# Substitutions in a minibinder against an ECF sigma factor

The target is an ECF-subfamily RNA polymerase sigma-70 factor from Verrucomicrobiota, possibly one domain of the full protein. The binding site is a mostly helical surface that mixes hydrophobic and charged side chains.

Target sequence: MDAREFEQIVDAFYRDLYRFALSLTRNPDDASDLTQQTFATFAQKQDDLRDRARCKSWLFTTLYRDFLRQGARLQKIVAMEPETLEIHAPPVAATGSASAEHREILDILLGLEEPHRAVLSLFYLEDYSYKDIAAILDIPLGTVMSRIARAKEALRAAMKSSAG

Starting 67-residue minibinder: MKKRLEELKERYKDKSDDPDAEDAYIFVLVAYVTFEYRKEQGYIDDSNDSFKRYIYKAMDRLEEALS

Predicted starting complex, target first:
């Protein structure tokens, strides 16, 4: 792949990857580093990745694996597998114009633990299918479906309580 | 963007028991709230055209589900 083709891939996917990395790391500097690291790996290993759909999936899979590898290397977090969605939201900075519904939705999104953040981000922010999410995250399809279903229940509850 | 969200929310109230409309509304709400929060925190700015286009596509899907 020549430099022009590489730049076109970066331009096409950088903001999507950064958006996903930001959901994972919750820190803009860490998200930028992870995104740049992912493209550096892509530049080294790109032999036959000319299909844009394969490039996008490969980049998201690689970014997630690098994220987990950093966490596993520093601490063993592998045993965390919640059976229910747990919300550990920090207080949301008040915005005087935000609706109660928007604040409750935001509280849920900010309080998500891994691996729920990854699933919901890929589904709601990157428009991936259940099957693609399962492949990117290397988890069973049924696990993807159950995590999305539980997130929907939490979001529905927030919408109903705000409607009064 | 905000004005259109409010218009779609009002129309959604009459179809809140339709699972397709509900799913479409949740997509719009999550994307919009996330985008606005990240702008307020300075993590992104209004130049993020791909995220904005995604939100508009989600709104189009909701509008179709409400028709």
């Amino acid at each position: 792949m020549d430099a022009r083709e590489f730049e076109q891939i970066v331009d096409a996917f950088y903001r999507d990857l950064y958006r996903f990395a930001l959901s994972l790391t919750r820190n803009p500097d860490d998200a930028s580093d992870l995104t740049q690291q992912t493209f550096a790996t892509f530049a080294q290993k790109q032999d036959d990745l000319r299909d844009r759909a394969r490039c996008k999936s490969w980049l998201f899979t690689t970014l997630y694996r690098d994220f987990l590898r950093q966490g596993a290397r520093l601490q063993k977090i592998v045993a965390m597998e919640p059976e229910t969605l747990e919300i550990h939201a920090p207080p949301v900075a008040a915005t005087g114009s935000a609706s109660a519904e928007h604040r409750e939705i935001l509280d849920i999104l900010l309080g998500l633990e891994e691996p729920h953040r990854a699933v919901l981000s890929l589904f709601y922010l990157e428009d991936y299918s259940y099957k693609d999410i399962a492949a990117i995250l290397d988890i069973p399809l049924g696990t993807v479906m159950s995590r999305i279903a539980r997130a929907k229940e939490a979001l529905r509850a927030a919408m109903k309580s705000s409607a009064g | 963007m905000k004005k259109r969200l409010e218009e779609l929310k009002e129309r959604y109230k009459d179809k809140s028991d339709d699972p397709d409309a509900e799913d479409a509304y949740i997509f719009v709400l999550v994307a919009y709230v996330t985008f606005e929060y990240r702008k307020e925190q300075g993590y992104i700015d209004d130049s993020n055209d791909s995220f904005k286009r995604y939100i508009y596509k989600a709104m189009d899907r909701l509008e179709e589900a409400l028709s």

All structures and binding effects are computed, not measured. Each mutant is made from and compared with the template, the best design so far, which is initially the starting minibinder.

## 1. L29I, Y37K and R61L

Binder L29 packs on target E101, I105 and M159, and Y37 on target L106 and L110. Binder R61 forms a salt bridge with target D127. The predicted verdict is a severely impaired binder, with no reliable placement on the target. A charge facing two leucines, a lost ion pair or the altered branching at position 29 could each contribute. The template stands.

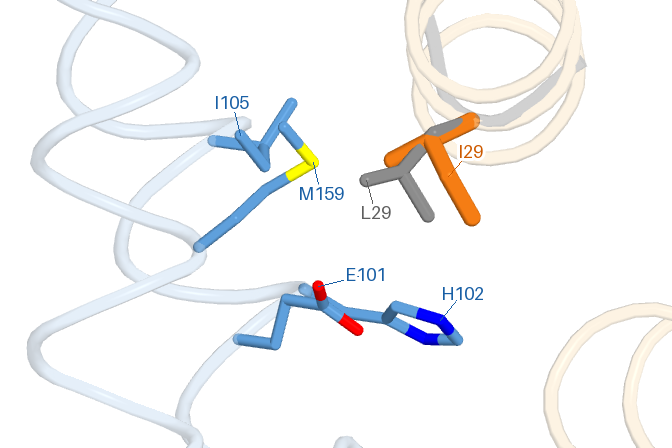
L29I overlaid on the template's pose near target E101, H102, I105 and M159, with the old side chain gray, the new one orange and target residues blue. These views use one predicted model apiece and draw its polar contacts as dashes; the discussion ignores those that don't recur across predictions.

## 2. R38T and A58Y

Binder R38 packs on target L22 and hydrogen-bonds to target S23, while A58 has no persistent contact. With both substitutions, predicted binding rises, and this mutant becomes the template. T38 rests against target Y18, R19 and L22. Y58 packs on and hydrogen-bonds to target D127, which loses its salt bridge with binder R61. Removing a positive charge beside target R19 may help, as may the added tyrosine contact, but the effects are not separated.

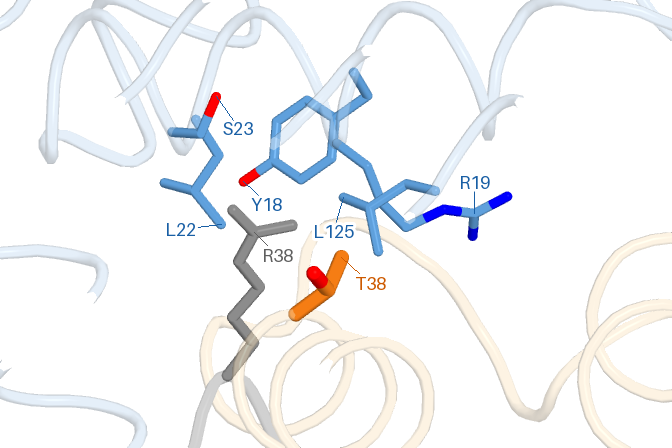
R38T with target Y18, R19, L22 and S23.

## 3. K9N, Y37I and F51E

Binder K9 pairs with target E101, Y37 packs on target L22, L106 and L110, and F51 lies against target R19 and L125. Predicted binding strength is far lower than for the template, and no dependable pose emerges. A salt-bridging charge and two aromatic rings disappear together, so no single cause can be assigned.

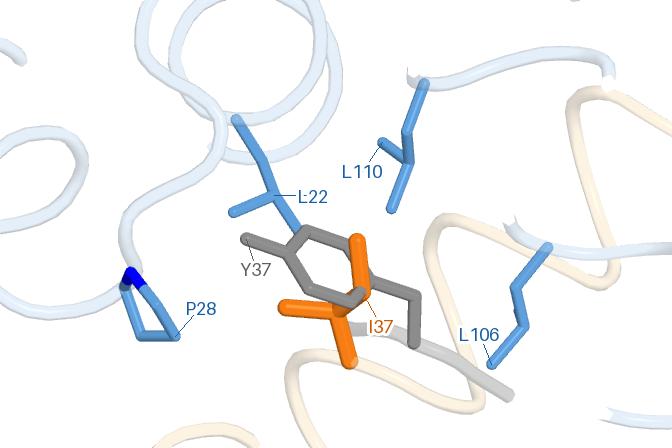
Y37I with target L22, P28, L106 and L110.

## 4. A31R and Y58H

Binder A31 only grazes target L125, and Y58 packs on and hydrogen-bonds to target D127. Bearing both substitutions, the binder is expected to bind much less strongly. R31 reaches the backbone of target Y124 and L125 and pairs with target D127, but H58 scarcely meets that aspartate. Binder Y54 loses its contacts with target Y124 and L125, suggesting that the long arginine crowds out more useful interactions than it adds.

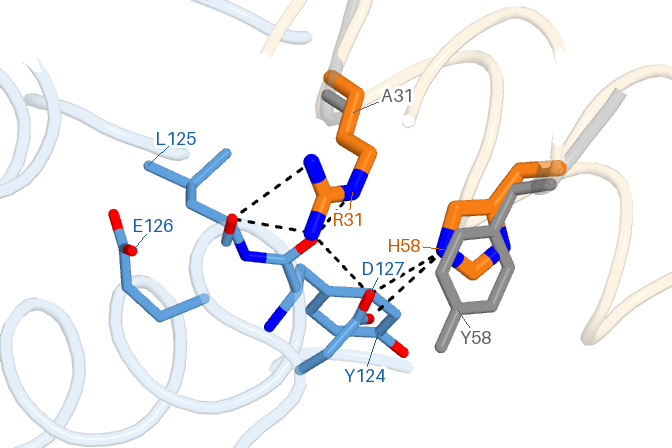
A31R and Y58H with target Y124, L125, E126 and D127.

## 5. I26V

Binder I26 packs on target Y124 and M159. The computed change in binding is a large decrease, and the model cannot place the mutant with confidence. Valine is only one carbon smaller, so this hydrophobic contact appears to need the full reach of isoleucine.

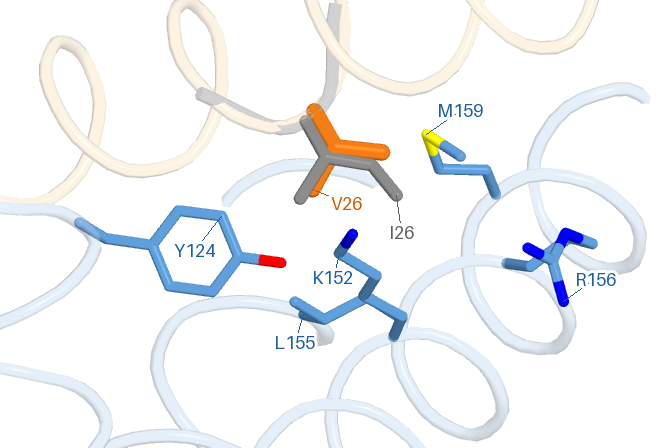
I26V with target Y124, L155, R156 and M159.

## 6. V33H, Y43H and Y54H

Binder V33 packs on target H102, I105 and L106. Y43 touches target Y18, P28 and S32 and hydrogen-bonds to target D29, while Y54 contacts target Y124, L125 and D127. The substitutions yield a looser predicted binder with a shifted pose. H33 hydrogen-bonds to target H102 but leaves L106, H43 moves to target Y14 and Y18, and H54 keeps the old contacts. Binder K9 loses its salt bridge. A polar ring at position 33 may suit the aliphatic surface poorly, though it is not tested alone.

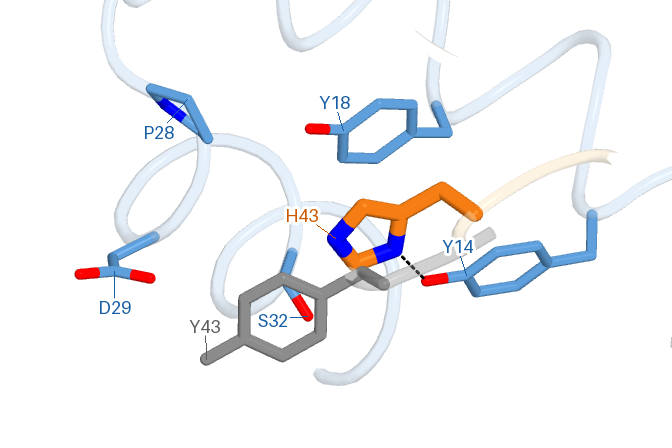
Y43H with target Y14, Y18, P28, D29 and S32.

## 7. Y25E

Binder Y25 packs on target M159 and, in the starting design, hydrogen-bonds to target E101. The prediction is a badly impaired binder without a trustworthy pose. Glutamate probably both uncovers the methionine and repels the nearby target E101.

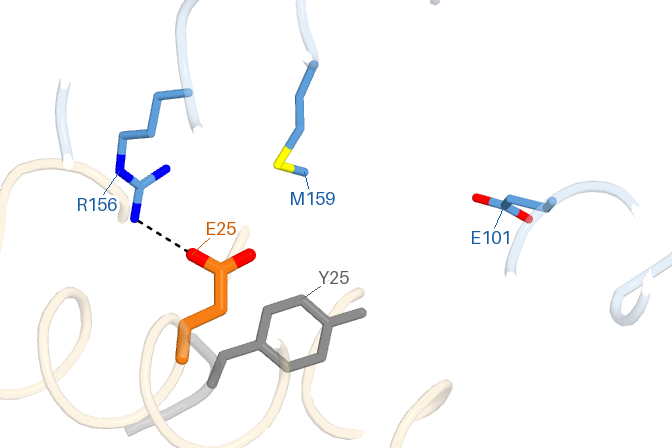
Y25E with target E101, R156 and M159.

## 8. E22K and V33I

Binder E22 forms a salt bridge with target R156, and V33 sits against target H102, I105 and L106. Modelled binding drops sharply, leaving no well-defined complex. Lysine facing arginine would turn attraction into repulsion, although this mutant alone cannot exclude crowding by the isoleucine.

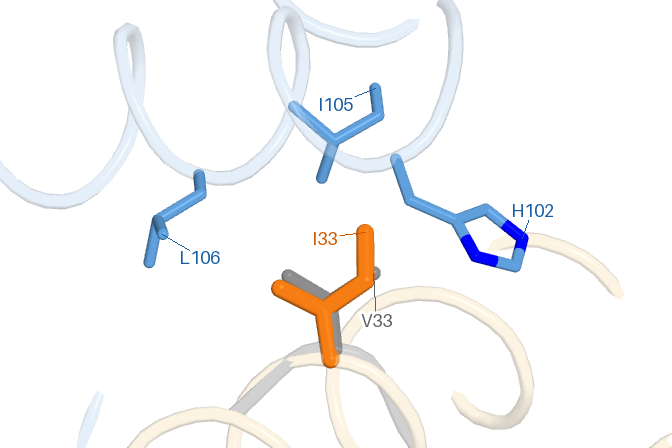
V33I overlaid on the template's pose near target H102, I105 and L106.

## 9. T38W

Binder T38 packs on target Y18, R19 and L22. Predicted binding strength is higher than for the template, and W38 is carried forward. The indole lies on target R19, L22 and S23. Binder Y43 gains a backbone hydrogen bond to target Y18 and binder S50 bonds to target D16, while a few neighboring packing contacts are lost. Like threonine, tryptophan avoids a positive charge beside target R19, and its broad ring probably covers the patch better.

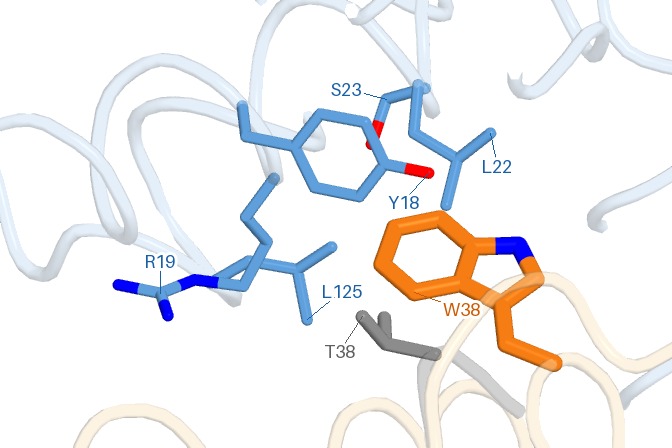
T38W with target Y18, R19, L22 and S23.

## 10. I44L

Binder I44, in a loop, lightly brushes target Y18 and L22. Bearing I44L, the binder is predicted to bind less strongly, so I44 stays. Leucine packs on target Y18, but the hydrogen bond from binder S50 to target D16 disappears. The different branching may displace the loop and the adjoining helix.

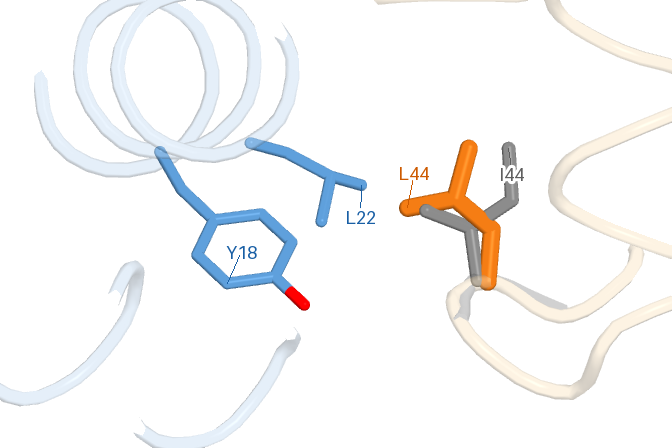
I44L with target Y18 and L22.

## 11. Q41F and F51Y

Binder Q41 has no lasting target contact, whereas F51 packs on target R19 and L125. The computed change in binding is a decrease. F41 reaches target P91 and A93, but Y51 loses its hold, and binder F35 moves onto target R19 and L125. The bond from binder S50 to target D16 is again lost. The added hydroxyl may fit poorly here, though Q41F could also drive the rearrangement.

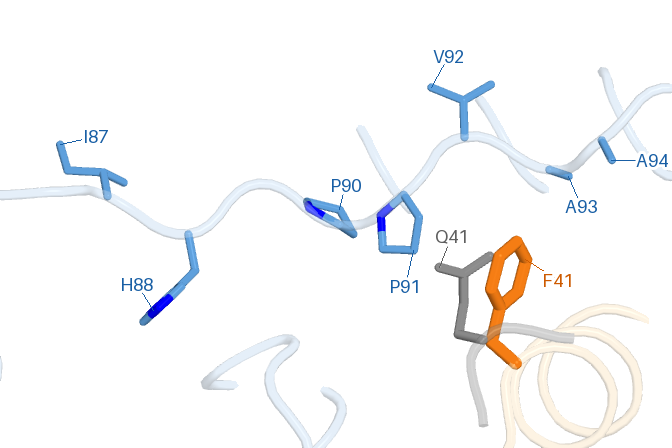
Q41F with target P90, P91, V92, A93 and A94.

## 12. A21V, R53K and Y54L

Binder A21 and R53 make no regular target contact. Y54 packs on target R19, E126 and D127 and hydrogen-bonds to the E126 backbone. The substitutions yield a tighter predicted binder, which becomes the template. L54 packs on target L125, while V21 and K53 remain off the interface. Leucine against leucine is a plausible source of the gain, but indirect effects of the other two remain possible.

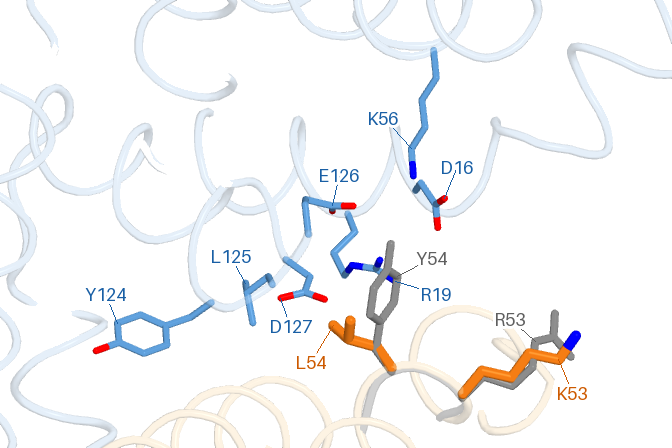
Y54L and R53K with target R19, L125, E126 and D127.

## 13. D23L

Binder D23 forms salt bridges with target K152 and R156. The modelled verdict is a greatly impaired binder whose position on the target is uncertain. Leucine cannot pair with either positive charge, which likely explains the loss.

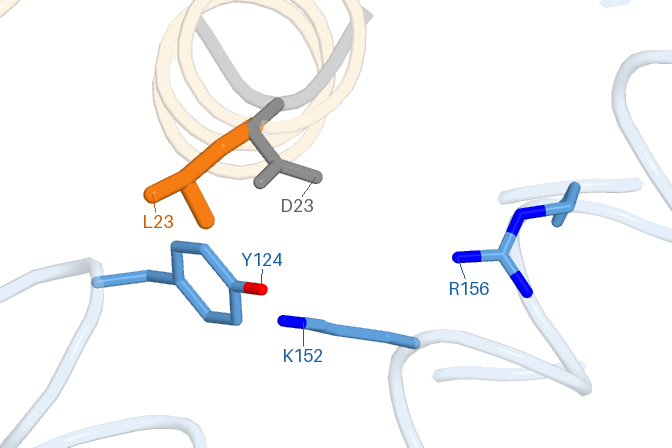
D23L with target Y124, K152 and R156.

## 14. V33I

Binder V33 still packs on target H102, I105 and L106. Predicted binding holds about steady, and the template keeps valine. I33 touches the same residues, although binder Y25 and L29 lose contact with target E101, and L29 also with I105. This tolerance points to E22K as the main problem in mutant 8, though the template has since changed.

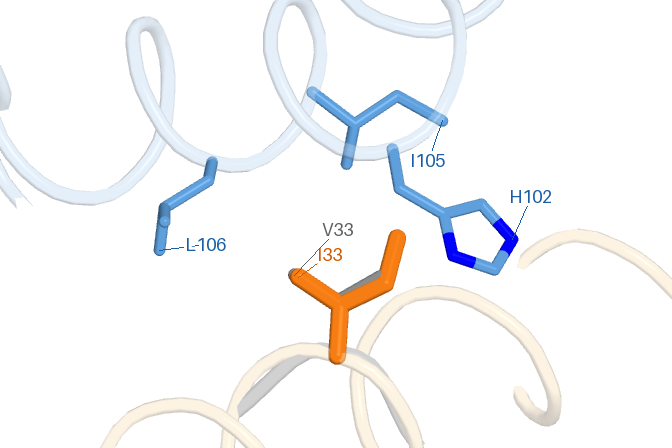
V33I with target H102, I105 and L106.

## 15. L29K, A31P and S50I

Binder L29 packs on target E101, I105 and M159, and A31 skims target Y124 and L125. Binder S50 touches target R15 and hydrogen-bonds to target D16 and R19. Predicted binding strength falls far below that of the template. K29 pairs with target E101 but leaves M159, P31 packs on target L125, and I50 retains only target R15. Lost hydrophobic packing, lost hydrogen bonds and a proline within the second helix may all contribute.

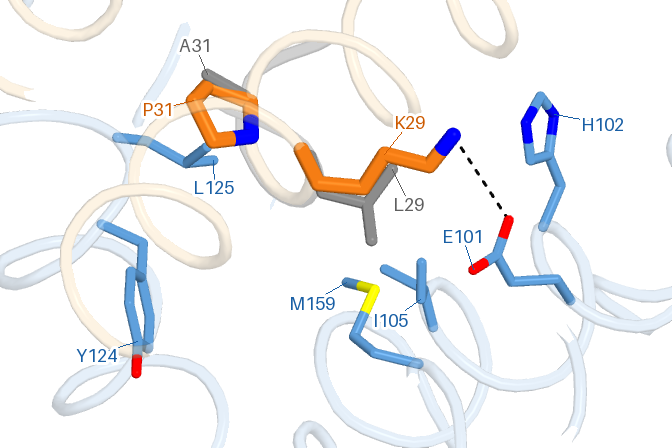
L29K and A31P with target E101, I105, Y124, L125 and M159.

## 16. Y43W

Binder Y43 packs on target L22 and P28 and makes a backbone hydrogen bond to target Y18. Bearing Y43W, the binder is expected to bind with essentially unchanged strength, and Y43 stays. Tryptophan preserves these contacts and adds target R26, suggesting that either ring suffices.

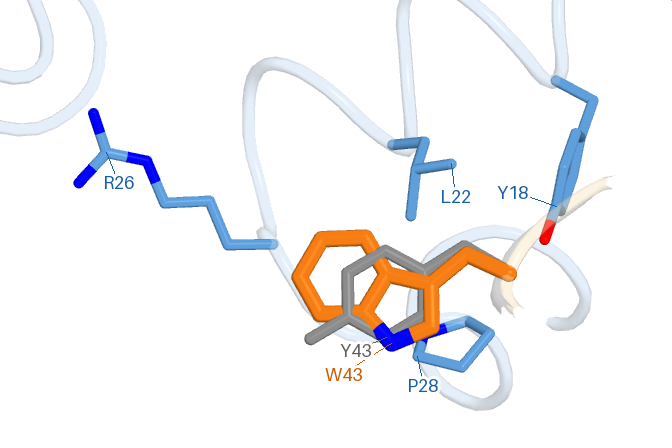
Y43W with target Y18, L22, R26 and P28.

## 17. S47Q

Binder S47, in a loop, makes a backbone hydrogen bond to target R15. The computed change in binding is negligible, so the template stands. Q47 only grazes that arginine, implying that the original bond contributes little.

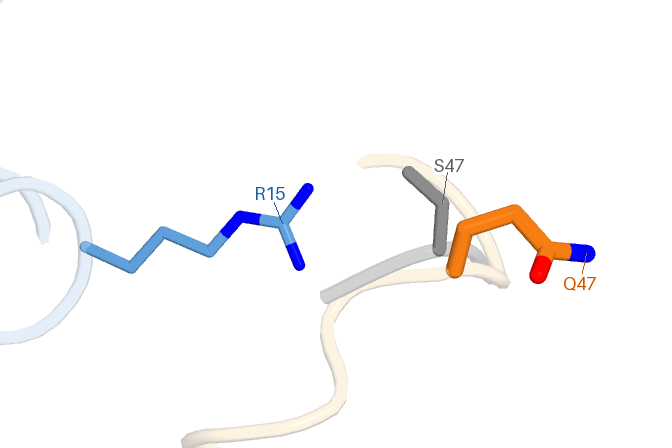
S47Q with target R15.

## What the target favors

The best design is mutant 12, which carries A21V, R38W, R53K, Y54L and A58Y. It has a confidently modelled interface and is predicted to bind far better than the starting design.

Final sequence: MKKRLEELKERYKDKSDDPDVEDAYIFVLVAYVTFEYWKEQGYIDDSNDSFKKLIYKYMDRLEEALS

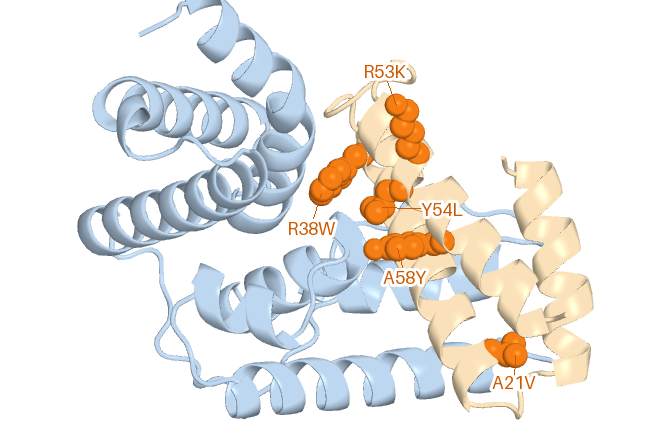
The final complex, with the target pale blue, the binder pale orange and side chains that differ from the start as orange spheres.

The predictions favor a hydrophobic face on the binder's second helix. Binder Y25, I26, F27, L29, V30, V33, T34 and Y37 cover the target surface that includes I105, L106, Y124, L125 and M159. Single substitutions support an aromatic at 25 and isoleucine at 26, while 33 accepts valine or isoleucine. Acidic residues at binder 22 and 23 complement target R156 and K152, with the clearest evidence at 23. Binder K9 meets target E101, and K57 and R61 meet target D127.

Around target R19 and L22, the predictions favor tryptophan at binder 38, tyrosine or tryptophan at 43 and isoleucine over leucine at 44. Binder S50, F51, L54 and Y58 complete the interface, although their support comes from combined substitutions.

The predictions disfavor shortening binder I26, placing an acid at 25 and removing the negative charge at 22 or 23. Less certainly, they argue against charges on the hydrophobic face and against arginine or proline at 31. New contacts bring no expected benefit in the mutants where they displace established ones.